# Designing a minibinder for glutathione-specific gamma-glutamylcyclotransferase

The target was glutathione-specific gamma-glutamylcyclotransferase from Pseudomonadota, an enzyme that breaks down glutathione. The site combined a helical surface near the C-terminus with neighboring strands and loops.

Target sequence: MWVFGYGSLMWDNWQRTHGGTDGVLAELKGYQRSFNKASRVNWGTDATPGPTLNLIEKTDGVCVGCAFEFDDSKQVEVFAYLERREGKNFPLRKMRIKLSDGRNVEAHLPVYVGGNVITGKNLDELVAMAMAAVGRDGKASDYVINVAGKLNAVGVEDATVIAFAAAIRNAQQSGG

Starting binder, 64 residues: QSFWRYSEESRREGLSLLGDALEGSLASVARRSAAAGERSPVFNDDERRQVAPILRAMRRLMAQ

Co-folded model of the target and the binder:
């Protein structure tokens, strides 16, 4: 069975404790990365939430991430882990993905659908949120820049992530 | 390095987002340079690090 990661699952080696394979690059069609999940503990507070990474459905959208293979006997363990890690509001969706070696497989992916979805905000408003938000794990602005750096390190050029990180850096340089 | 080809809509949207980011970076350089009294603005090391992935992503989408 396969799991698709588009954020921290791609770089924190979580698969090793469950006997998963090293991640391989994969394409997910019909989705796009979005910083539309409000973090109220790790990267922000209730008063100043931080925008964090999610996926949104997008006609003709593409997300390049990582796929991890697990033995089918590990499915219950892996799903229980992902539920603990991501919470009840990250249901696992089953989607077809294309691996970098050309194979098409079915994979499970967490997508946030809870009450912390950010809506109705343009890029400048999301930048302002990220610049104002500090949580348990640090500044939301540092989180976004780190996501961009991690994706770059694995050779994933995601226009949404690159543009948001650039806008944050521009705001930092403007004294904002 | 790209493993995938993008649809026309996704390519256009991606190029638009990257173009806006590049314009923002140029405006930031101009503002910093003017504040420092520089006559001919030049990217510093941090600004070059920021712009490089924008340019690589744009080249990738245009080459498809």
């Amino acid at each position: 069975m396969w799991v698709f990661g588009y954020g921290s699952l791609m770089w924190d080696n979580w698969q090793r404790t469950h006997g998963g394979t090293d991640g391989v690059l994969a394409e997910l069609k019909g989705y796009q990365r979005s910083f539309n999940k409000a973090s109220r503990v790790n990267w922000g507070t209730d008063a100043t939430p931080g925008p964090t990474l999610n996926l949104i459905e997008k006609t003709d959208g593409v997300c390049v991430g990582c796929a991890f293979e697990f033995d089918d006997s590990k499915q219950v363990e892996v799903f229980a882990y992902l539920e603990r890690r991501e919470g009840k509001n990250f249901p696992l969706r089953k989607m077809r993905i294309k691996l970098s070696d050309g194979r098409n497989v079915e994979a499970h992916l967490p997508v946030y659908v809870g009450g912390n979805v950010i809506t109705g905000k343009n890029l400048d408003e999301l930048v302002a949120m990220a610049m104002a938000a500090v949580g348990r794990d640090g500044k939301a602005s540092d989180y976004v820049i780190n996501v961009a750096g991690k994706l770059n390190a694995v050779g994933v050029e995601d226009a949404t992530v690159i543009a948001f990180a650039a806008a944050i850096r521009n705001a930092q340089q403007s004294g904002g | 390095q790209s493993f995938w080809r993008y649809s026309e809509e996704s390519r256009r949207e991606g190029l638009s987002l990257l173009g806006d980011a590049l314009e923002g970076s140029l405006a930031s350089v101009a503002r910093r340079s003017a504040a420092a009294g520089e006559r001919s603005p030049v990217f510093n090391d941090d600004e070059r690090r920021q712009v490089a992935p924008i340019l690589r992503a744009m080249r990738r989408l245009m080459a498809q």

All structures and binding effects here were a model's presumably reasonable predictions, and none was measured. Each candidate was made from the best design so far, called the reference, and compared with it.

## 1. Leu18 and Gly24

The first candidate had methionine in place of Leu18 and threonine in place of Gly24, both in the binder's first helix. The starting design had no reliable placement on the target, so neither residue had assignable contacts. Applied to the reference, the edits were predicted to disfavor binding. The candidate could not be placed reliably either, leaving the decline unexplained.

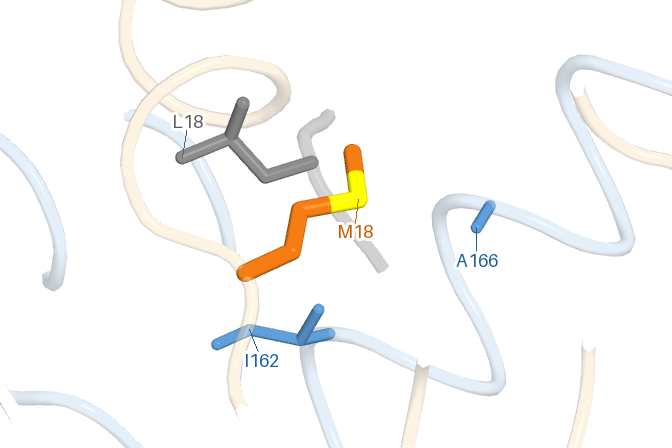
Methionine (orange) in place of Leu18 (gray), with target Ile162 and Ala166 (blue) and the old binder overlaid on the new pose. The close-ups each come from a single predicted structure, whose polar contacts are dashed; only those that persist from model to model count as bonds in the text.

## 2. Leu17 and Ile54

Asparagine in place of Leu17 and alanine in place of Ile54 changed one residue in each binder helix, neither with known partners. With these edits present, the binder's hold was expected to loosen. Its position stayed uncertain, though removing two large hydrophobic side chains may have weakened its own packing.

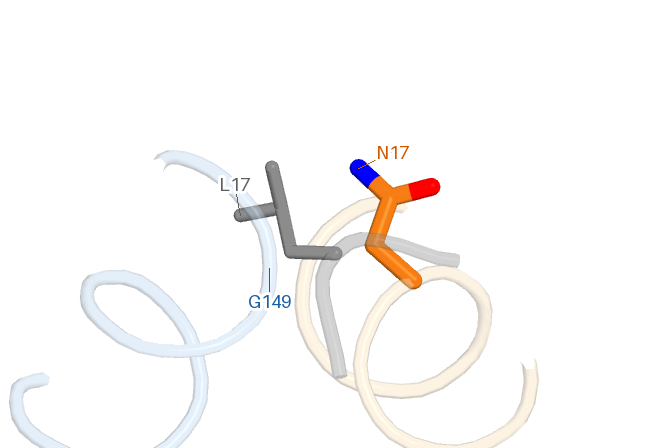
Asparagine in place of Leu17, with target Gly149 and the old binder overlaid on the new pose.

## 3. Tyr6 and Leu17

This candidate had arginine in place of Tyr6, in the binder's opening loop, and phenylalanine in place of Leu17. The original contacts were unknown. For this pair, the computed verdict was unfavorable. No dependable interface emerged to show why.

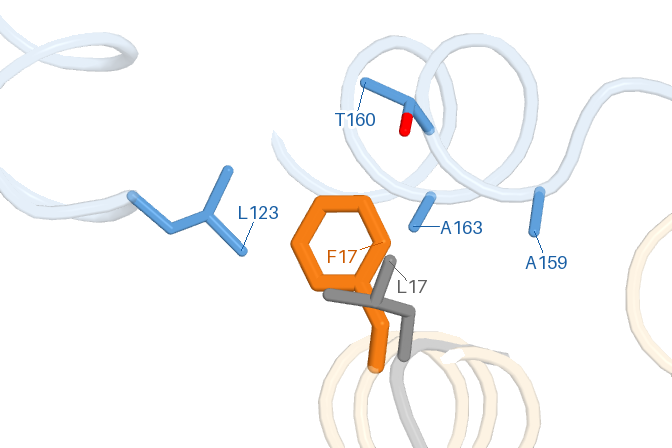
Phenylalanine in place of Leu17, with target Leu123, Ala159, Thr160 and Ala163.

## 4. Glu9 and Ala57

Lysine in place of Glu9 reversed a charge in the binder's first helix, while histidine in place of Ala57 added bulk to the second. Neither old residue had established partners. What the edits did, basically, was reduce predicted binding. The modelled complex was too uncertain to implicate either one.

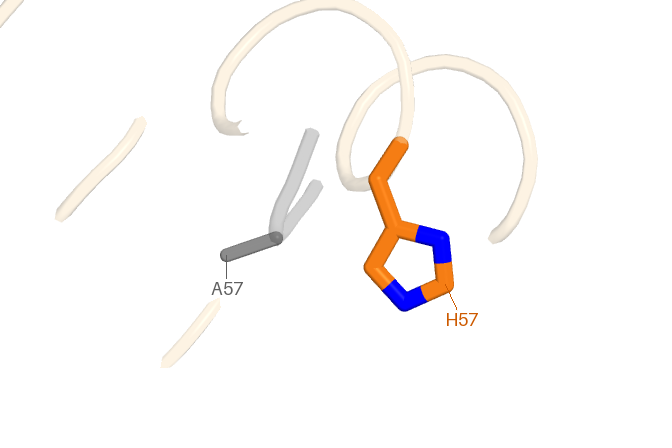
Histidine in place of Ala57, with the old binder overlaid on the new pose and no target residue near enough to draw.

## 5. Ala57

Tyrosine in place of binder Ala57, whose contacts were still undefined, was tried alone. The tyrosine variant lost predicted affinity. It also lacked a trustworthy placement. Both ring-bearing replacements had fared worse, perhaps because this position suited a small side chain, although only tyrosine was tested in isolation.

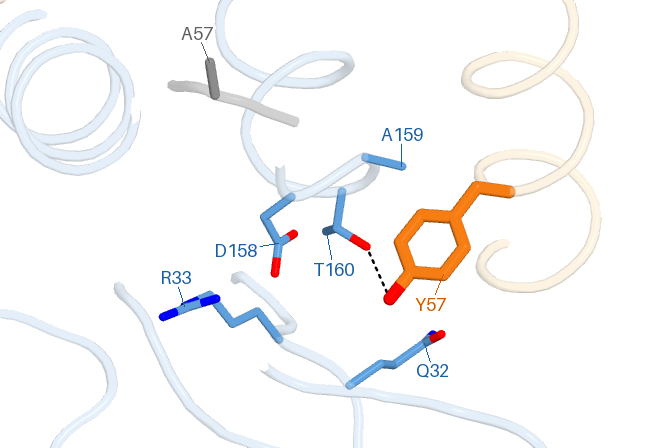
Tyrosine in place of Ala57, with target Gln32, Arg33, Asp158, Ala159 and Thr160 and the old binder overlaid on the new pose.

## 6. Pro53

Methionine in place of Pro53 altered the binder's second helix at a residue with no assignable contacts. There was reason to expect that this edit made binding far stronger.

The binder now had a well-defined position, with Met53 resting against target Asn152 and Ile162. Proline lacks the backbone amide hydrogen that helices use for hydrogen bonding, so removing it probably steadied the helix. Methionine also offered a flexible, nonpolar side chain suited to the target's isoleucine. This candidate became the reference.

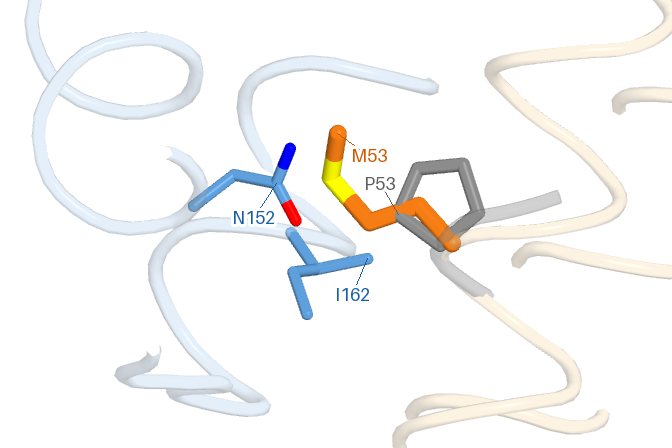
Methionine in place of Pro53, with target Asn152 and Ile162.

## 7. Gln50

Threonine in place of Gln50 shortened a second-helix residue that lay against target Ala166 and Arg169 and hydrogen-bonded to Asn170. Applied to the reference, the edit was roughly binding-neutral in the model.

Thr50 retained only the Ala166 contact. However, binder Asp46 gained packing and a salt bridge with target Arg169, and binder Ile54 met target Ile162, which may have offset the losses. The edit was not kept.

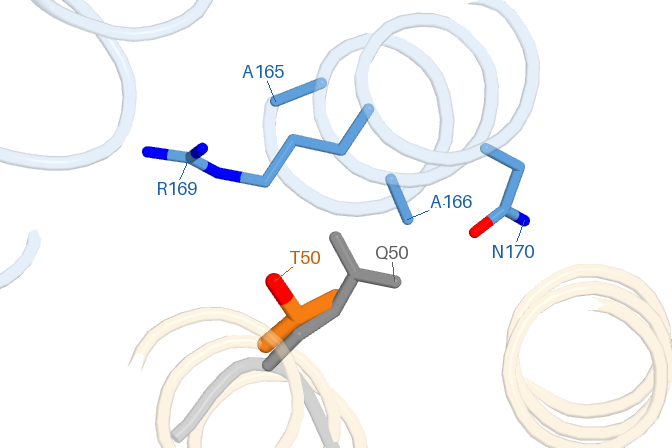
Threonine in place of Gln50, with target Ala165, Ala166, Arg169 and Asn170.

## 8. Glu47 and Arg56

Arginine in place of Glu47 and glutamate in place of Arg56 reversed two charges on the second helix. Glu47 had hydrogen-bonded to target Gln173, while Arg56 had a hydrogen bond to target Asn152 and a salt bridge to Glu157. With both edits present, the binder's hold was predicted to loosen greatly.

The binder could no longer be placed with confidence. Repulsion between Glu56 and target Glu157 was a plausible cause, though Arg47 may have contributed.

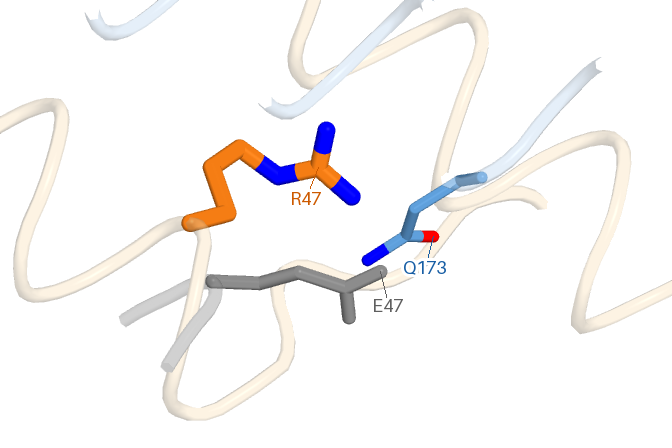
Arginine in place of Glu47, with target Gln173 and the variant overlaid on the earlier design's pose.

## 9. Leu18 and Arg56

Here phenylalanine in place of Leu18 accompanied glutamate in place of Arg56. The leucine had nestled against target Ala159 and Ile162, and the arginine had engaged target Asn152 and Glu157. For this combination, the predicted verdict was strongly unfavorable.

The placement again became unreliable. Two large setbacks sharing Glu56 pointed toward charge repulsion, but that edit was never isolated, and phenylalanine could also have crowded the nonpolar patch.

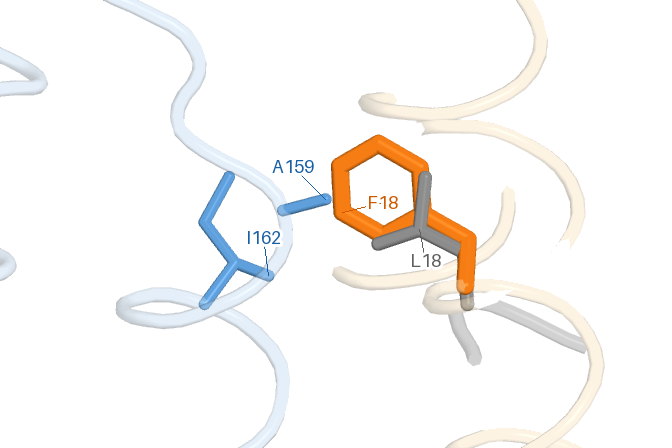
Phenylalanine in place of Leu18, with target Ala159 and Ile162.

## 10. Arg32 and Arg60

This candidate carried proline in place of Arg32 and lysine in place of Arg60. Arg32, in the first helix, had grazed target Gln173. Arg60, in the second, had lain against target Glu157 and formed a salt bridge with it. What the pair did was sharply reduce modelled binding.

Pro32 made no consistent target contact, and Lys60 kept the salt bridge without the packing, while binder Ile54 gained contact with target Ile162. Proline may have disrupted its helix, but its effect could not be separated from that of lysine.

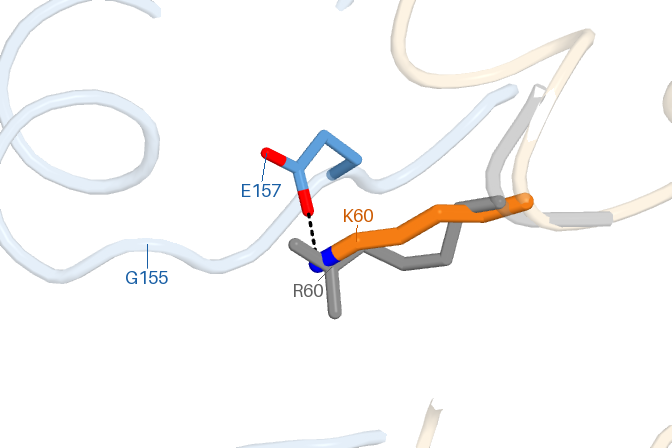
Lysine in place of Arg60, with target Gly155 and Glu157.

## 11. Trp4 and Gly14

The edits were phenylalanine in place of Trp4 and asparagine in place of Gly14. From the opening loop, Trp4 had covered target strand residues Leu25, Glu27 and Val64. Gly14, in the first helix, had only brushed target Ala159. This variant gained predicted affinity.

Phe4 kept those partners and added target Ala26 and Ser100, while Asn14 settled against Ala159. The smaller ring may have fitted the strands better, and asparagine may have filled space left by glycine. Neither was tested alone, and both were carried into the new reference.

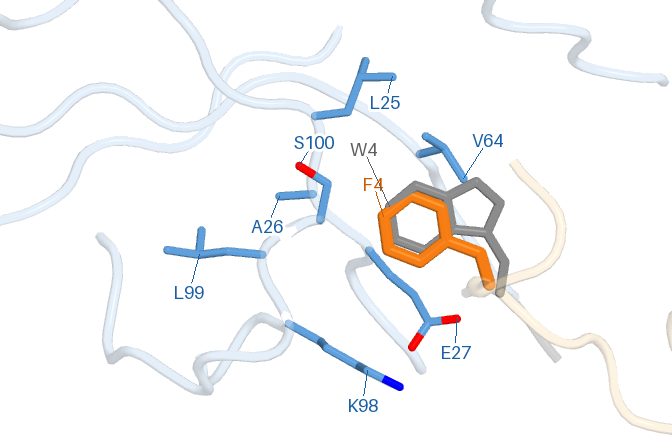
Phenylalanine in place of Trp4, with target Leu25, Ala26, Glu27, Val64, Lys98, Leu99 and Ser100.

## 12. Asn44 and Glu47

Threonine in place of Asn44, in the loop between the binder's helices, came with glutamine in place of Glu47. Asn44 had skimmed target Gln173, which Glu47 both leaned on and hydrogen-bonded to. There was reason to expect binding to be neither much stronger nor much weaker.

Both replacements reproduced the old contacts, probably because the target's neutral amide needed no charged partner. The reference stayed unchanged.

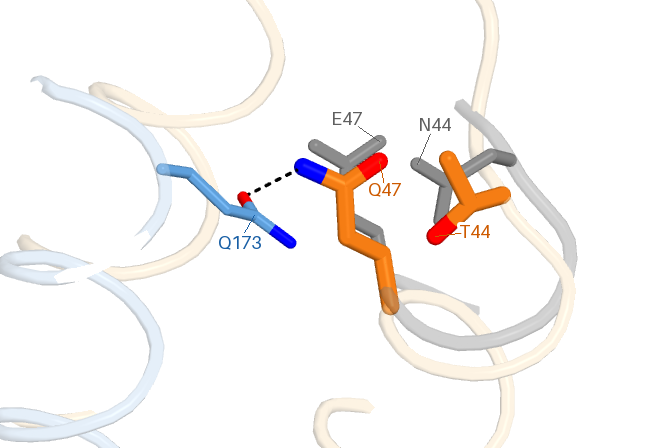
Glutamine in place of Glu47 and threonine in place of Asn44, with target Gln173.

## 13. Asn14 and Ser25

The first helix received aspartate in place of Asn14 and phenylalanine in place of Ser25. Asn14 had rested on target Ala159, and Ser25 had lightly touched target Ala166 and Asn170. Applied to the reference, these edits were predicted to disfavor binding heavily.

No reliable binding geometry remained. A charge beside nonpolar Ala159, a bulky ring in a tight space, or both could have been responsible.

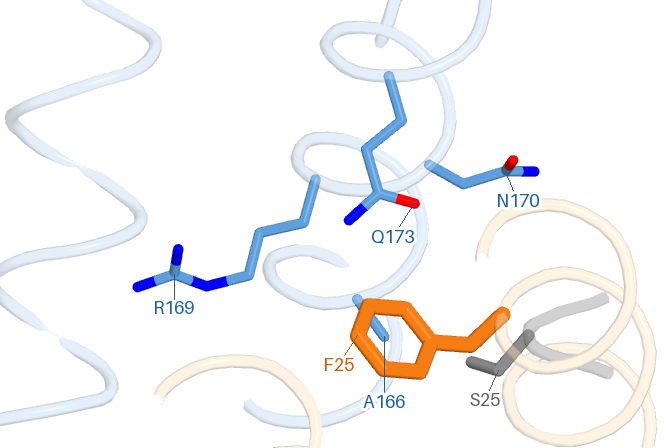
Phenylalanine in place of Ser25, with target Ala166, Arg169, Asn170 and Gln173.

## 14. Leu17

Aspartate in place of Leu17 changed a first-helix residue that sat against target Ala159 and Ala163. With this edit present, the binder's hold was expected to loosen markedly.

Asp17 scarcely reached Ala163. Binder Phe4 also lost target Ser100, and binder Gly24 lost its backbone hydrogen bond to target Asn170. Alanines offer a charged group nothing to compensate for shedding water, so this surface probably needed a nonpolar partner. The earlier asparagine and phenylalanine candidates were consistent with a preference for leucine, though both had second edits and uncertain placements.

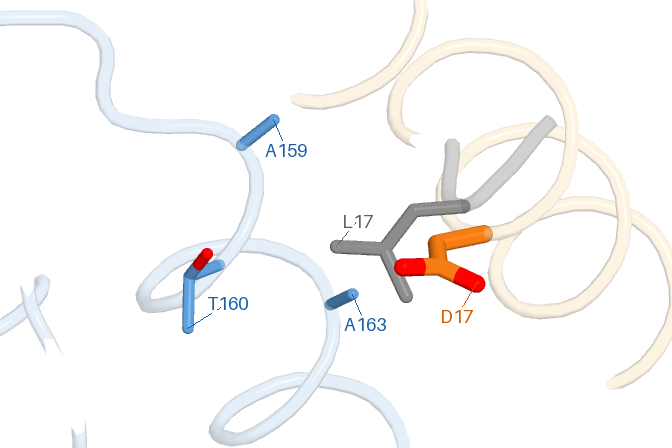
Aspartate in place of Leu17, with target Ala159, Thr160 and Ala163.

## 15. Glu47

Glutamine in place of Glu47 was tried alone, removing the charge from a binder residue that touched and hydrogen-bonded to target Gln173. For this edit, the computed verdict was essentially neutral.

Gln47 preserved both interactions, again suggesting that the charge was dispensable. Elsewhere, binder Asp46 gained a salt bridge to target Arg169, while binder Ser28 lost its hydrogen bond to Gln173. The edit was not adopted.

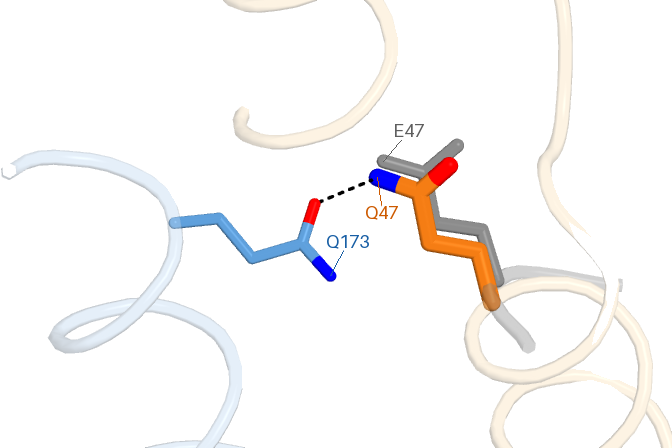
Glutamine in place of Glu47, with target Gln173.

## 16. Ser28 and Asp45

This candidate had glutamine in place of Ser28 and proline in place of Asp45. Ser28, in the first helix, had contacted target Asn170 and hydrogen-bonded to Gln173. Asp45, at the start of the second, had no persistent target partner. The variant roughly kept its predicted affinity.

Gln28 lay against target Asn170 and Gln173 and hydrogen-bonded to Ser174, possibly balancing the loss of binder Gly24's backbone bond to Asn170. Pro45 made no lasting contact and was probably tolerated because a helix's first turn accommodates proline well. Neither edit was retained.

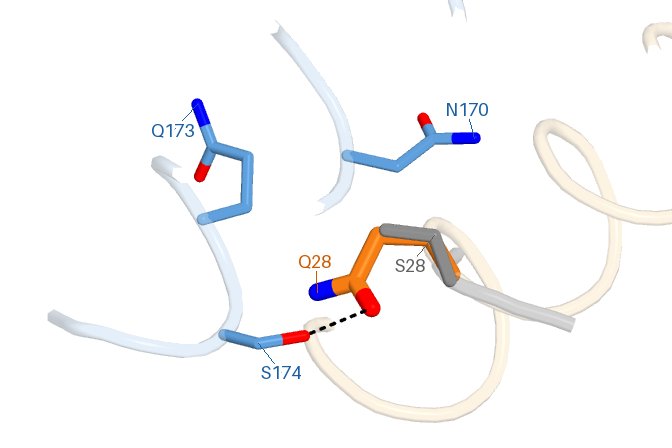
Glutamine in place of Ser28, with target Asn170, Gln173 and Ser174.

## What the predictions favored

The best design was candidate 11, with phenylalanine in place of Trp4, asparagine in place of Gly14 and methionine in place of Pro53. Its interface was confidently modelled, and its predicted binding was far better than that of the starting design.

Final sequence: QSFFRYSEESRRENLSLLGDALEGSLASVARRSAAAGERSPVFNDDERRQVAMILRAMRRLMAQ

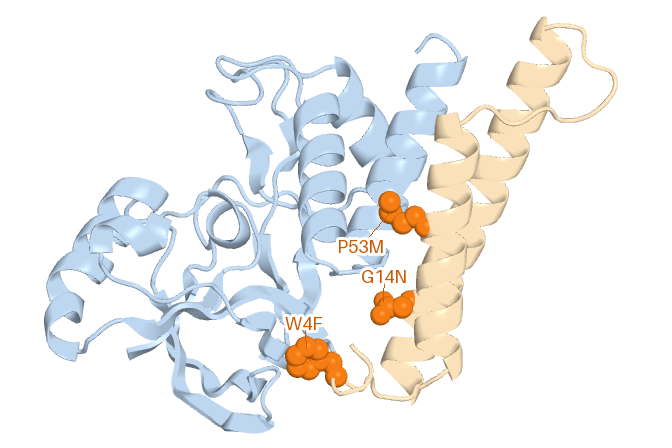
The final complex, with the target pale blue, the binder pale orange and side chains that differ from the start as orange spheres.

The predictions favored a nonpolar center, with binder Leu17, Leu18, Ala21 and Met53 covering the patch formed by target Ala159, Ile162 and Ala163. Beside it, positively charged binder Arg56 and Arg60 paired with target Glu157, against which the binder's small Ala57 also fitted.

Target Asn170 and Gln173 were met by hydrogen-bonding groups from binder Ser28, Glu47, Gln50 and the Gly24 backbone, and positions 28, 47 and 50 tolerated other polar side chains. An aromatic residue at binder position 4 covered the target's strands, with phenylalanine favored in combination with Asn14. Binder Phe3, Tyr6 and Ser7 added nearby contacts, and Glu13 paired with target Lys58.

The predictions argued most directly against proline at binder position 53, aspartate at 17 and, in the starting design, tyrosine at 57. Paired edits also cautioned against glutamate at 56, proline at 32 with lysine at 60, and aspartate at 14 with phenylalanine at 25.